# Mutations in an antibody Fv modelled against rubrerythrin

The target is rubrerythrin from an Oscillospiraceae bacterium: MTDNEMKAFIGFQQGELDAVEMYKKLAQLTKSDKLREAFLDAAKDEGRHAAILYKFTGTQLTPDSKLANIIEKAYKVAPKRILLQGVALGEQFGGNGYRPYIADYPELESIMFDEYKHRDIMRKLSKEK

Starting Fv (heavy chain H: and light chain L:, each numbered sequentially): VH: EVQLVESGGGLVQPGGSLRLSCAASGFTISSYDMHWVRQAPGKGLEWVASILLQADYESYADSVKGRFTISADTSKNTAYLQMNSLRAEDTAVYYCARMGGRVRGSSNPPLGLDYWGQGTLVTVSS VL: DIQMTQSPSSLSASVGDRVTITCRASQSVYNLLAWYQQKPGKAPKLLIYSASSLQSGVPSRFSGSRSGTDFTLTISSLQPEDFATYYCQQLLDNYTFGQGTKVEIK

This is the structural model for those sequences.
């Protein structure tokens, strides 16, 4: 593993930990049981992703609440549809970020596909009442 | 200064339950990956379970899935192993161990179980 | 599941001998391999992490190496205190240990 790959994977690990906090915050804020279950399931997946990356980085990180705080503020002023489409866009960019590394690190492919799964789930939920 | 102290071992009948504790001092478990490893008398080491607290992620050996649960209480700086539906083959010394790691920015991750407790004996027999 | 095949299961050697213990992983585990020493009645002690990096406080006579899925622990000049059982552990998935190698000093 090169130094540049290590720096990238540490960044991915931090991003996954921050996403866990974001989805937990969304689960706390929603009054919909369907949405809460979806957010908690996504949070569990992001924790698994962080655990995969940890094996390569060996780095202790602390989840950062900045993304969760931004999402909390947006939750109060944005329609659900727009909020969830924004979350879906973030998942797509997250998944795209793994693409260059999959040939050398096939363990990351499941992470990339989970990001796209989350994207699709959030898009679907954004269209539901 | 880093210390791990296991407790809660003892004699239990097959089908019974037991809860092991691993009290940590000299570090904060919330920053680490905590492990349970067991060793049957005269046998080798067998990994049992781990909890990566930063990610809220647990994993288990196939031999204990559905029967054992790893957990932690960060306010007590203590990890736990709840063992249910115990069998004779679960008889072992159970060690608590910490996965080594670094705070952000190092190029060589020092992964390995760097600190171990002295172990606690669990005996499952009728 | 990643299996670790450790050999030999035991060996006898004299003080000053070069001792070599091997582990083979059933698939690539990168450098995610650790070596441990365990003396009777004691907890294991980490010797080597990342396949070849020496843990702090471990004597320099211990070394680790990797060739593909084959990993080697070497003791360059065996000392009386090296009587112990040695284990490898892969750290990629399910943290599987090798079966162990008992080193007896003649």
């Amino acid at each position: 593993m090169t130094d540049n790959e290590m720096k990238a994977f540490i960044g991915f690990q931090q991003g996954e930990l921050d996403a866990v906090e974001m989805y937990k915050k969304l689960a706390q804020l929603t009054k919909s049981d369907k949405l809460r279950e979806a957010f908690l399931d996504a949070a569990k997946d992001e924790g698994r992703h962080a655990a995969i990356l940890y094996k390569f980085t060996g780095t202790q990180l602390t989840p950062d609440s900045k993304l969760a705080n931004i999402i909390e503020k947006a939750y109060k002023v944005a329609p659900k549809r727009i909020l969830l489409q924004g979350v879906a866009l973030g998942e797509q960019f997250g998944g795209n970020g793994y693409r260059p590394y999959i040939a050398d690190y096939p363990e990351l492919e499941s992470i990339m596909f989970d990001e796209y799964k989350h994207r699709d789930i959030m898009r679907k939920l954004s269209k539901e009442k | 200064e880093v210390q791990l102290v296991e407790s809660g071992g003892g004699l239990v009948q097959p089908g019974g339950s037991l809860r092991l504790s691993c009290a940590a001092s000299g570090f904060t478990i919330s920053s680490y990956d905590m492990h349970w490893v067991r060793q049957a008398p005269g046998k080798g080491l067998e990994w049992v379970a781990s909890i990566l607290l930063q990610a809220d992620y647990e994993s288990y050996a196939d031999s204990v899935k559905g029967r054992f649960t790893i957990s932690a209480d960060t306010s007590k700086n203590t990890a736990y192993l709840q063992m249910n539906s115990l069998r004779a083959e679960d008889t072992a010394v159970y060690y608590c161990a910490r996965m080594g790691g670094r705070v952000r920015g190092s190029s060589n991750p020092p992964l390995g179980l760097d600190y171990w407790g002295q172990g606690t004996l669990v005996t499952v027999s009728s | 599941d990643i299996q670790m095949t450790q050999s030999p299961s035991s060996l006898s050697a004299s003080v000053g001998d070069r001792v070599t213990i091997t582990c083979r992983a059933s698939q690539s585990v990168y450098n995610l391999l650790a070596w441990y020493q365990q003396k009777p009645g004691k907890a294991p002690k980490l010797l080597i992490y990342s396949a070849s990096s020496l843990q702090s406080g471990v004597p320099s006579r211990f070394s680790g190496s990797r060739s593909g899925t084959d990993f080697t622990l070497t003791i360059s000049s065996l000392q009386p205190e090296d009587f112990a059982t040695y284990y490898c552990q892969q750290l990629l998935d399910n943290y599987t240990f090798g079966q162990g190698t008992k080193v007896e000093i003649k």

All structures and outcomes here are computed predictions, not measurements.

## H:R102P

H:Arg102 in CDR-H3 hydrogen-bonds along the target loop from Thr57 to Gln60. With proline in its place, predicted binding is about the same, and the parent sequence stays. Proline only grazes target Gln60, which gains a hydrogen bond from H:Gln54. The arginine's network appears to be dispensable or compensated.

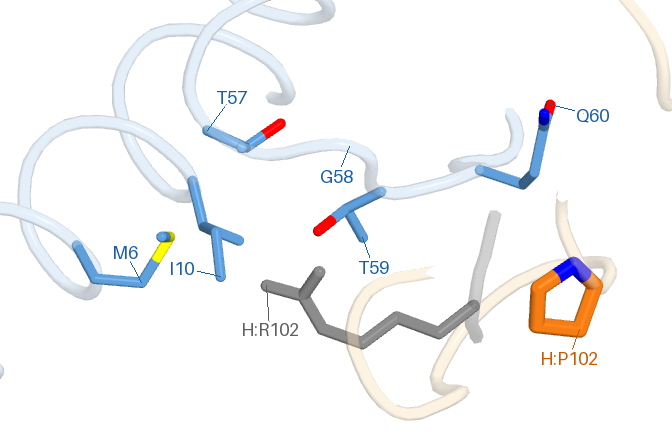
H:R102P near target Met6, Ile10 and Thr57 to Gln60, with the old side chain gray, the new one orange and target residues blue. These views use one predicted model apiece and draw its polar contacts as dashes; the text goes by what most predictions agree on, which may be fewer bonds.

## H:L111Y

Tyrosine replaces H:Leu111, a CDR-H3 residue resting against target Tyr54, Lys55 and Gly58. The variant is predicted to bind far more weakly and is dropped. Tyrosine still meets target Tyr54 and Lys55 but loses Gly58, suggesting that its ring fits this surface less well than leucine does.

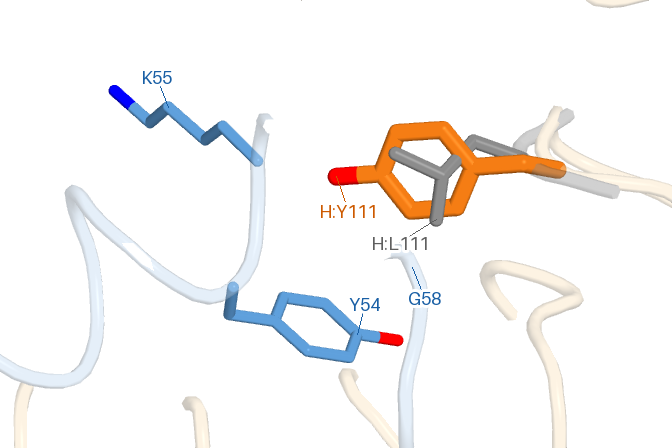
H:L111Y with target Tyr54, Lys55 and Gly58.

## H:L111R and L:Y30G

This variant puts arginine at the same leucine and glycine at L:Tyr30, which contacts target Phe56, Tyr105 and Glu107. Computed binding goes down, and the pair is not kept. The pose shifts, arginine finds no stable partner, and glycine scarcely reaches target Glu107. Lost hydrophobic packing may be responsible, but this variant alone cannot separate the mutations.

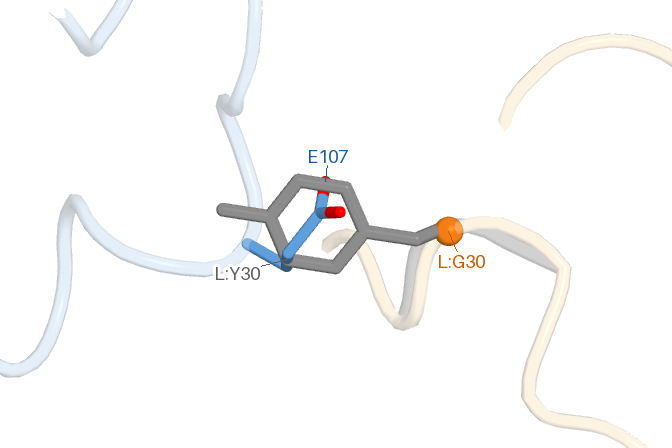
L:Y30G near target Glu107, with the old binder superposed on the new pose.

## H:S31K

H:Ser31 in CDR-H1, which brushes target Gln60, becomes lysine. Predicted binding hardly changes, so serine stays. Lysine makes only glancing contact with target Gln60 and Thr62, probably too little to matter.

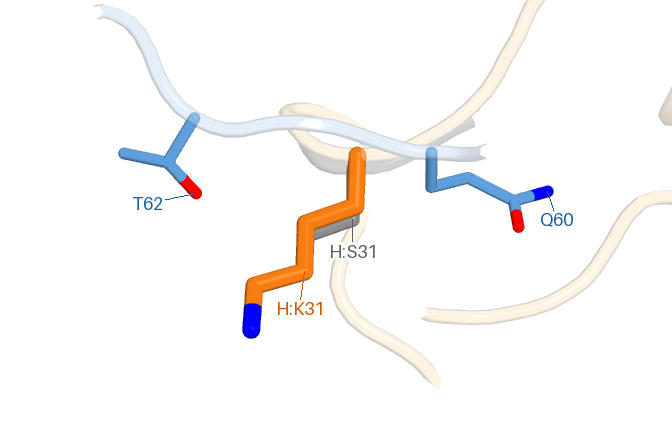
H:S31K with target Gln60 and Thr62.

## L:L92Y

L:Leu92 in CDR-L3 hydrogen-bonds to target Lys55 through its backbone. Tyrosine here is disfavored by the calculation and is discarded. The backbone bond persists, the ring lies against target Glu107, and H:Gly100 gains a backbone bond to target Tyr54. These contacts do not explain the decline.

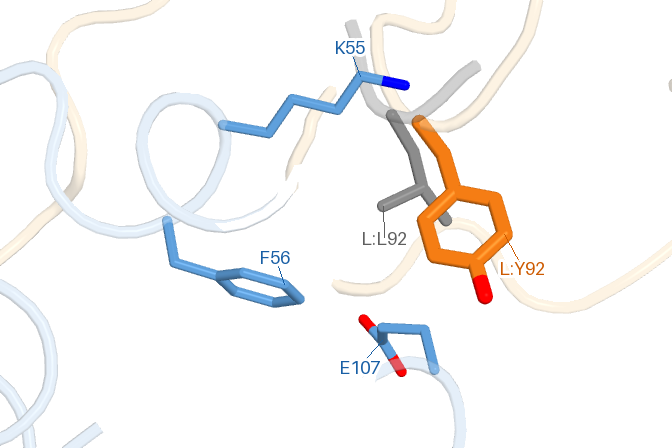
L:L92Y with target Lys55, Phe56 and Glu107.

## H:Y57E

Glutamate replaces H:Tyr57 of CDR-H2, which lies on a target helix at Gly47, Arg48 and Ala51. Predicted binding is much weaker, and tyrosine is retained. The variant cannot be placed reliably, so its contacts are unknown. Glycine and alanine leave a shallow patch on a helix, which probably suits a broad ring better than a charged group.

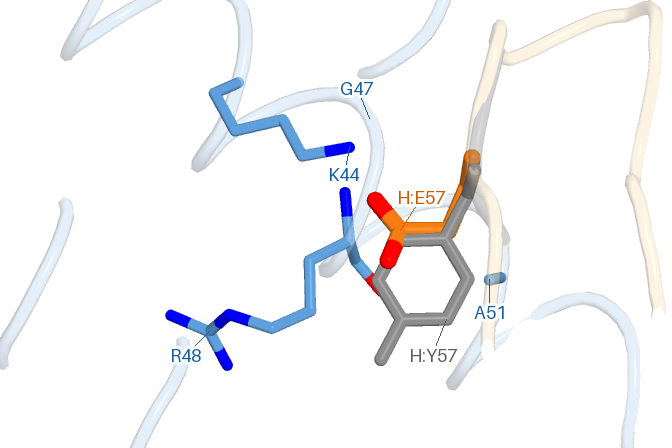
H:Y57E with target Lys44, Gly47, Arg48 and Ala51.

## H:G101F

H:Gly101 in CDR-H3, in marginal contact with target Gly58 and Gln60, becomes phenylalanine. Computed binding stays roughly level, and the parent sequence stands. The ring settles against target Gln60, which also gains a backbone bond from H:Ser31, but H:Leu111 loses target Tyr54 and Gly58. Gains and losses may cancel.

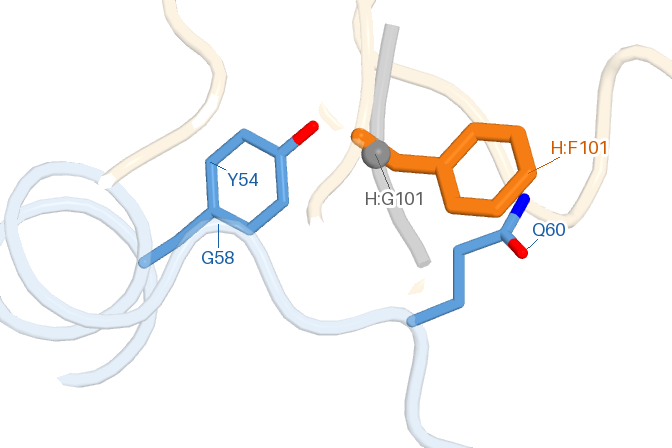
H:G101F with target Tyr54, Gly58 and Gln60.

## H:Y57D

Aspartate takes the place of H:Tyr57 over target Gly47, Arg48 and Ala51. Computed binding falls steeply, and the mutation is set aside. As with glutamate, no trustworthy pose emerges. The nearby positive charge of target Arg48 apparently cannot make an acid a substitute for the ring.

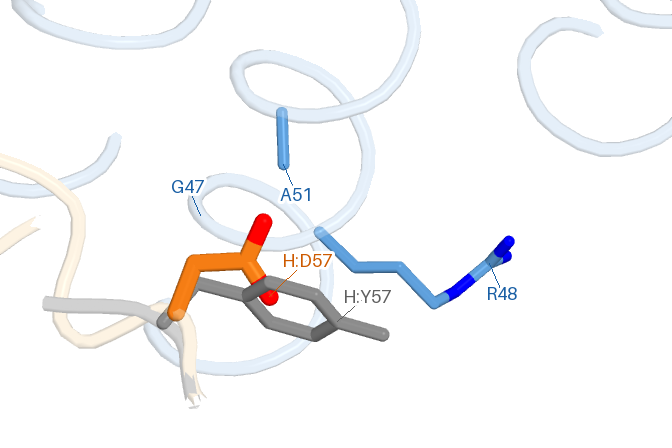
H:Y57D superposed on the earlier pose, with target Gly47, Arg48 and Ala51.

## L:Y30G

Here the only mutation is glycine for L:Tyr30, the CDR-L1 residue that lies against target Phe56, Tyr105 and Glu107 and hydrogen-bonds to the last. The variant is predicted to bind more tightly and becomes the parent sequence. Glycine itself makes little contact, but L:Ser28 now hydrogen-bonds to target Glu107, while H:Ser31 and H:Gln54 engage target Gln60. Removing the ring may let the loops settle differently, although H:Leu111 loses target Tyr54. This points to H:L111R as the likely liability in the earlier pair.

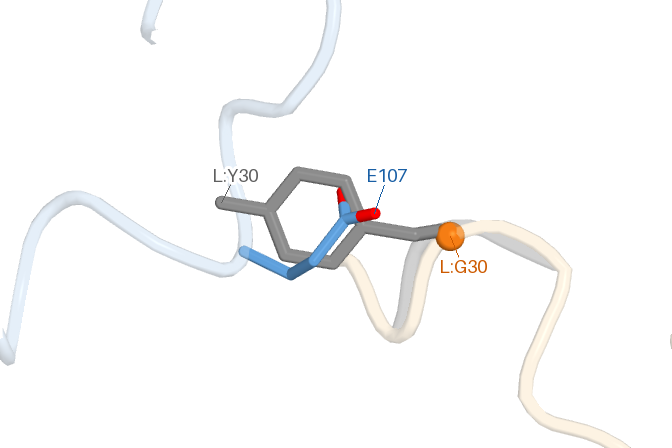
L:Y30G near target Glu107, with the old binder overlaid on the new pose.

## H:S31T

H:Ser31 now rests on target Gln60 and makes a backbone hydrogen bond to target Tyr54. Threonine leaves predicted binding essentially unchanged and is not adopted. It keeps the Gln60 contact, and its backbone bonds to that residue instead. Together with the lysine result, this suggests a tolerant position.

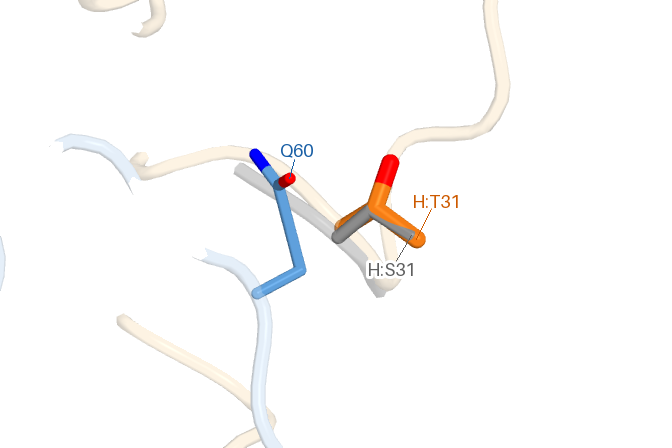
H:S31T with target Gln60.

## H:L111I

H:Leu111, now leaning on target Lys55, becomes its isomer isoleucine. The modelled interface deteriorates sharply, so leucine stays. Isoleucine holds no lasting target contact, and H:Arg102 loses its backbone bond to target Gly58. Isoleucine branches nearer the backbone, so the position seems to depend on leucine's shape as well as its hydrophobicity.

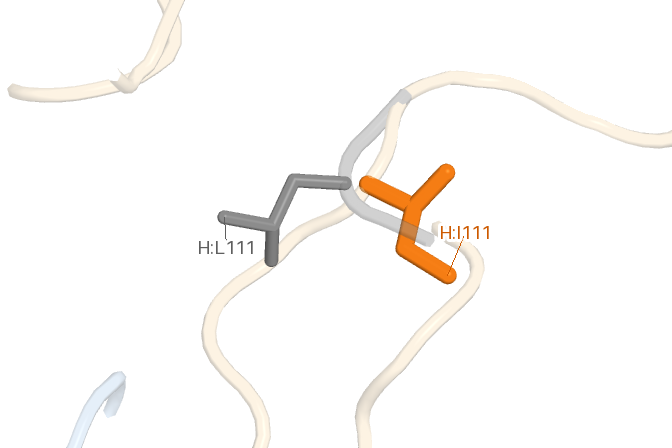
H:L111I, with the old binder superposed on the new pose.

## H:E58R

Arginine reverses the charge of H:Glu58, a CDR-H2 residue just within reach of target Lys44. The calculation shows no clear preference, and glutamate remains. Arginine has no steady target partner, suggesting that charge matters little at this edge.

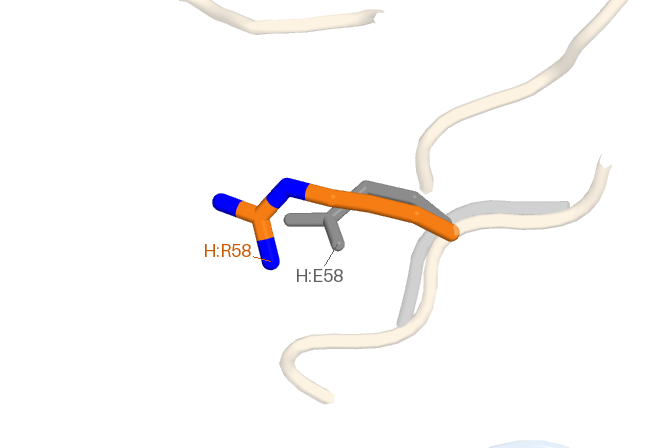
Close-up of H:E58R.

## H:Y32F and L:D93N

H:Tyr32, which skims target Tyr54, becomes phenylalanine, while L:Asp93, salt-bridged to target Arg48, becomes asparagine. The pair is strongly disfavored by the calculation and is dropped. Phenylalanine only brushes target Tyr54 and Gln60, asparagine barely reaches target Arg48, and L:Ser28 loses its bond to target Glu107. The missing salt bridge is a plausible cause, though neither mutation is tested alone.

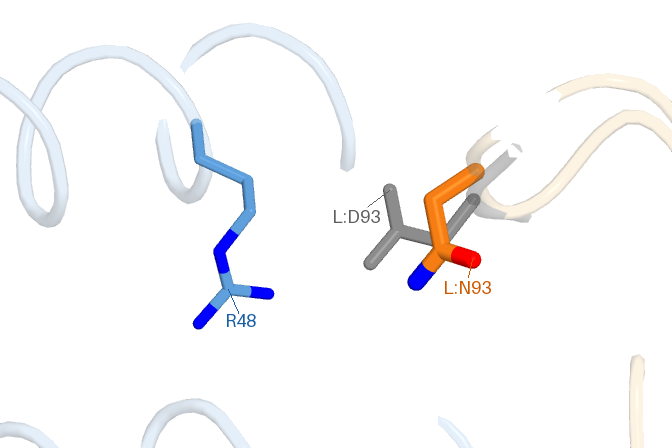
L:D93N with target Arg48.

## H:Y32T and H:Q54V

Threonine replaces H:Tyr32 beside target Tyr54, and valine replaces H:Gln54, which hydrogen-bonds to target Gln13 and Gln60 and contacts Leu17. Predicted binding is stronger, and both mutations enter the parent sequence. Threonine packs against target Tyr54 and hydrogen-bonds to it, whereas valine sits loosely near target Leu17 and Leu61 to Pro63. H:Asp33 and H:Leu52 lose target Tyr54, and H:Tyr57 loses target Ala51. The short hydroxyl side chain may outweigh these losses, but credit cannot be assigned to either mutation.

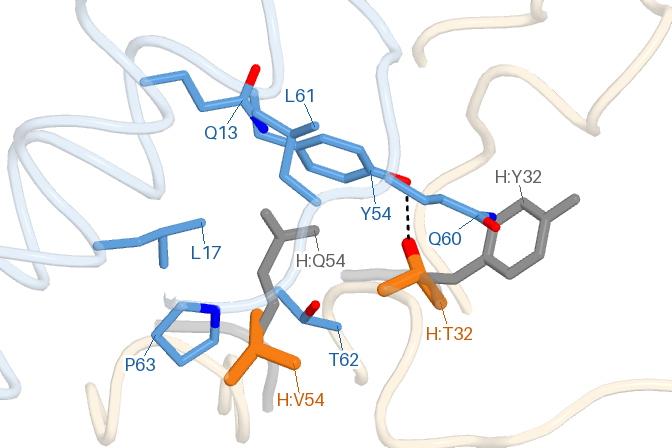
H:Y32T and H:Q54V with target Gln13, Leu17, Tyr54 and Gln60 to Pro63.

## H:Y57M

H:Tyr57, now covering target Lys44, Gly47 and Arg48, becomes methionine. This variant is predicted to bind much more weakly and is not kept. Methionine retains only target Gly47, the pose moves, and H:Asp56 loses its salt bridge to target Lys24. A flexible hydrophobic chain, like the acids, seems unable to replace the flat ring.

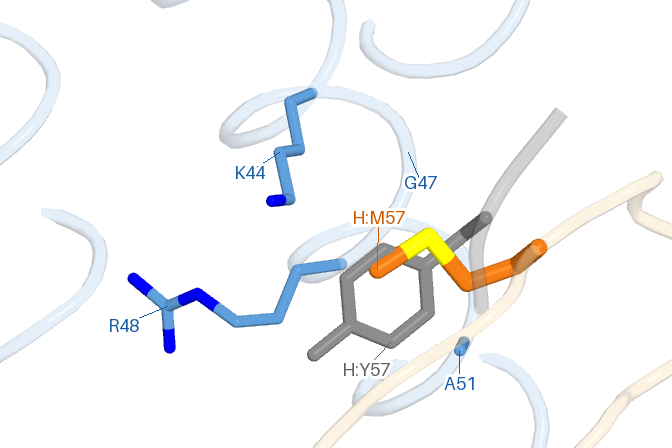
H:Y57M with target Lys44, Gly47, Arg48 and Ala51.

## H:L52Y

Tyrosine replaces H:Leu52 of CDR-H2, which contacts target Ala51. The modelled interface improves, and the mutation is carried forward. Tyrosine spans target Ala50, Ala51 and Tyr54 and hydrogen-bonds to target Gln13. Its ring probably fills space above the small alanines while its hydroxyl reaches a polar partner.

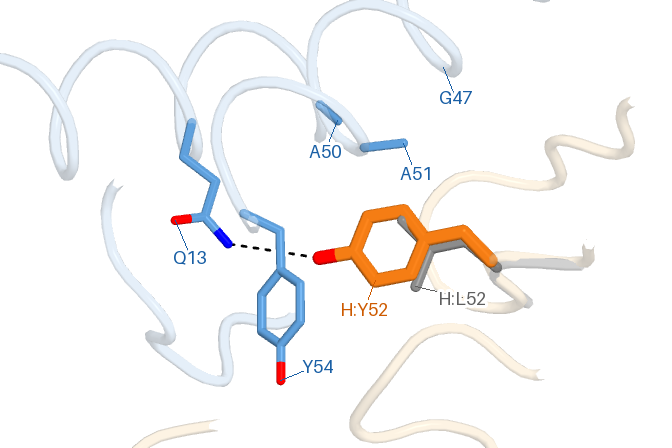
H:L52Y with target Gln13, Gly47, Ala50, Ala51 and Tyr54.

## H:Y32T, H:L52Y, H:Q54V and L:Y30G together

The best design combines these four mutations. Its interface is modelled with confidence, and its predicted binding is far stronger than that of the starting Fv.

Final sequence: VH: EVQLVESGGGLVQPGGSLRLSCAASGFTISSTDMHWVRQAPGKGLEWVASIYLVADYESYADSVKGRFTISADTSKNTAYLQMNSLRAEDTAVYYCARMGGRVRGSSNPPLGLDYWGQGTLVTVSS VL: DIQMTQSPSSLSASVGDRVTITCRASQSVGNLLAWYQQKPGKAPKLLIYSASSLQSGVPSRFSGSRSGTDFTLTISSLQPEDFATYYCQQLLDNYTFGQGTKVEIK

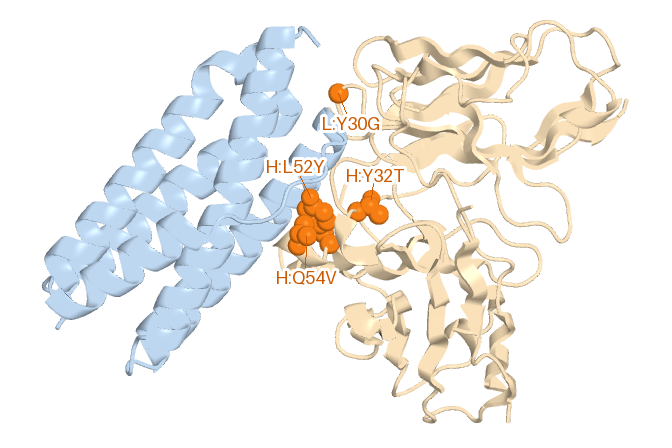
The final complex, with the target pale blue, the binder pale orange and mutated side chains as orange spheres.

The predictions favor a binder that covers the target helix from Lys44 to Phe56, especially Tyr54 and Lys55. Aromatic rings at H:Tyr52 and H:Tyr57 suit its glycine and alanine patch, and H:Leu111 fits against target Tyr54, Lys55 and Gly58. A small hydroxyl residue, H:Thr32, bonds to target Tyr54, though it is tested only alongside H:Val54. Acidic H:Asp56 and L:Asp93 pair with target Lys24 and Arg48, respectively, and L:Gly30 is preferred to tyrosine near target Glu107.

The calculations argue against acids or methionine in place of H:Tyr57, tyrosine, isoleucine and probably arginine in place of H:Leu111, tyrosine in place of L:Leu92, and possibly neutralizing L:Asp93. The mutations tried at H:Ser31, H:Glu58, H:Gly101 and H:Arg102 make little predicted difference.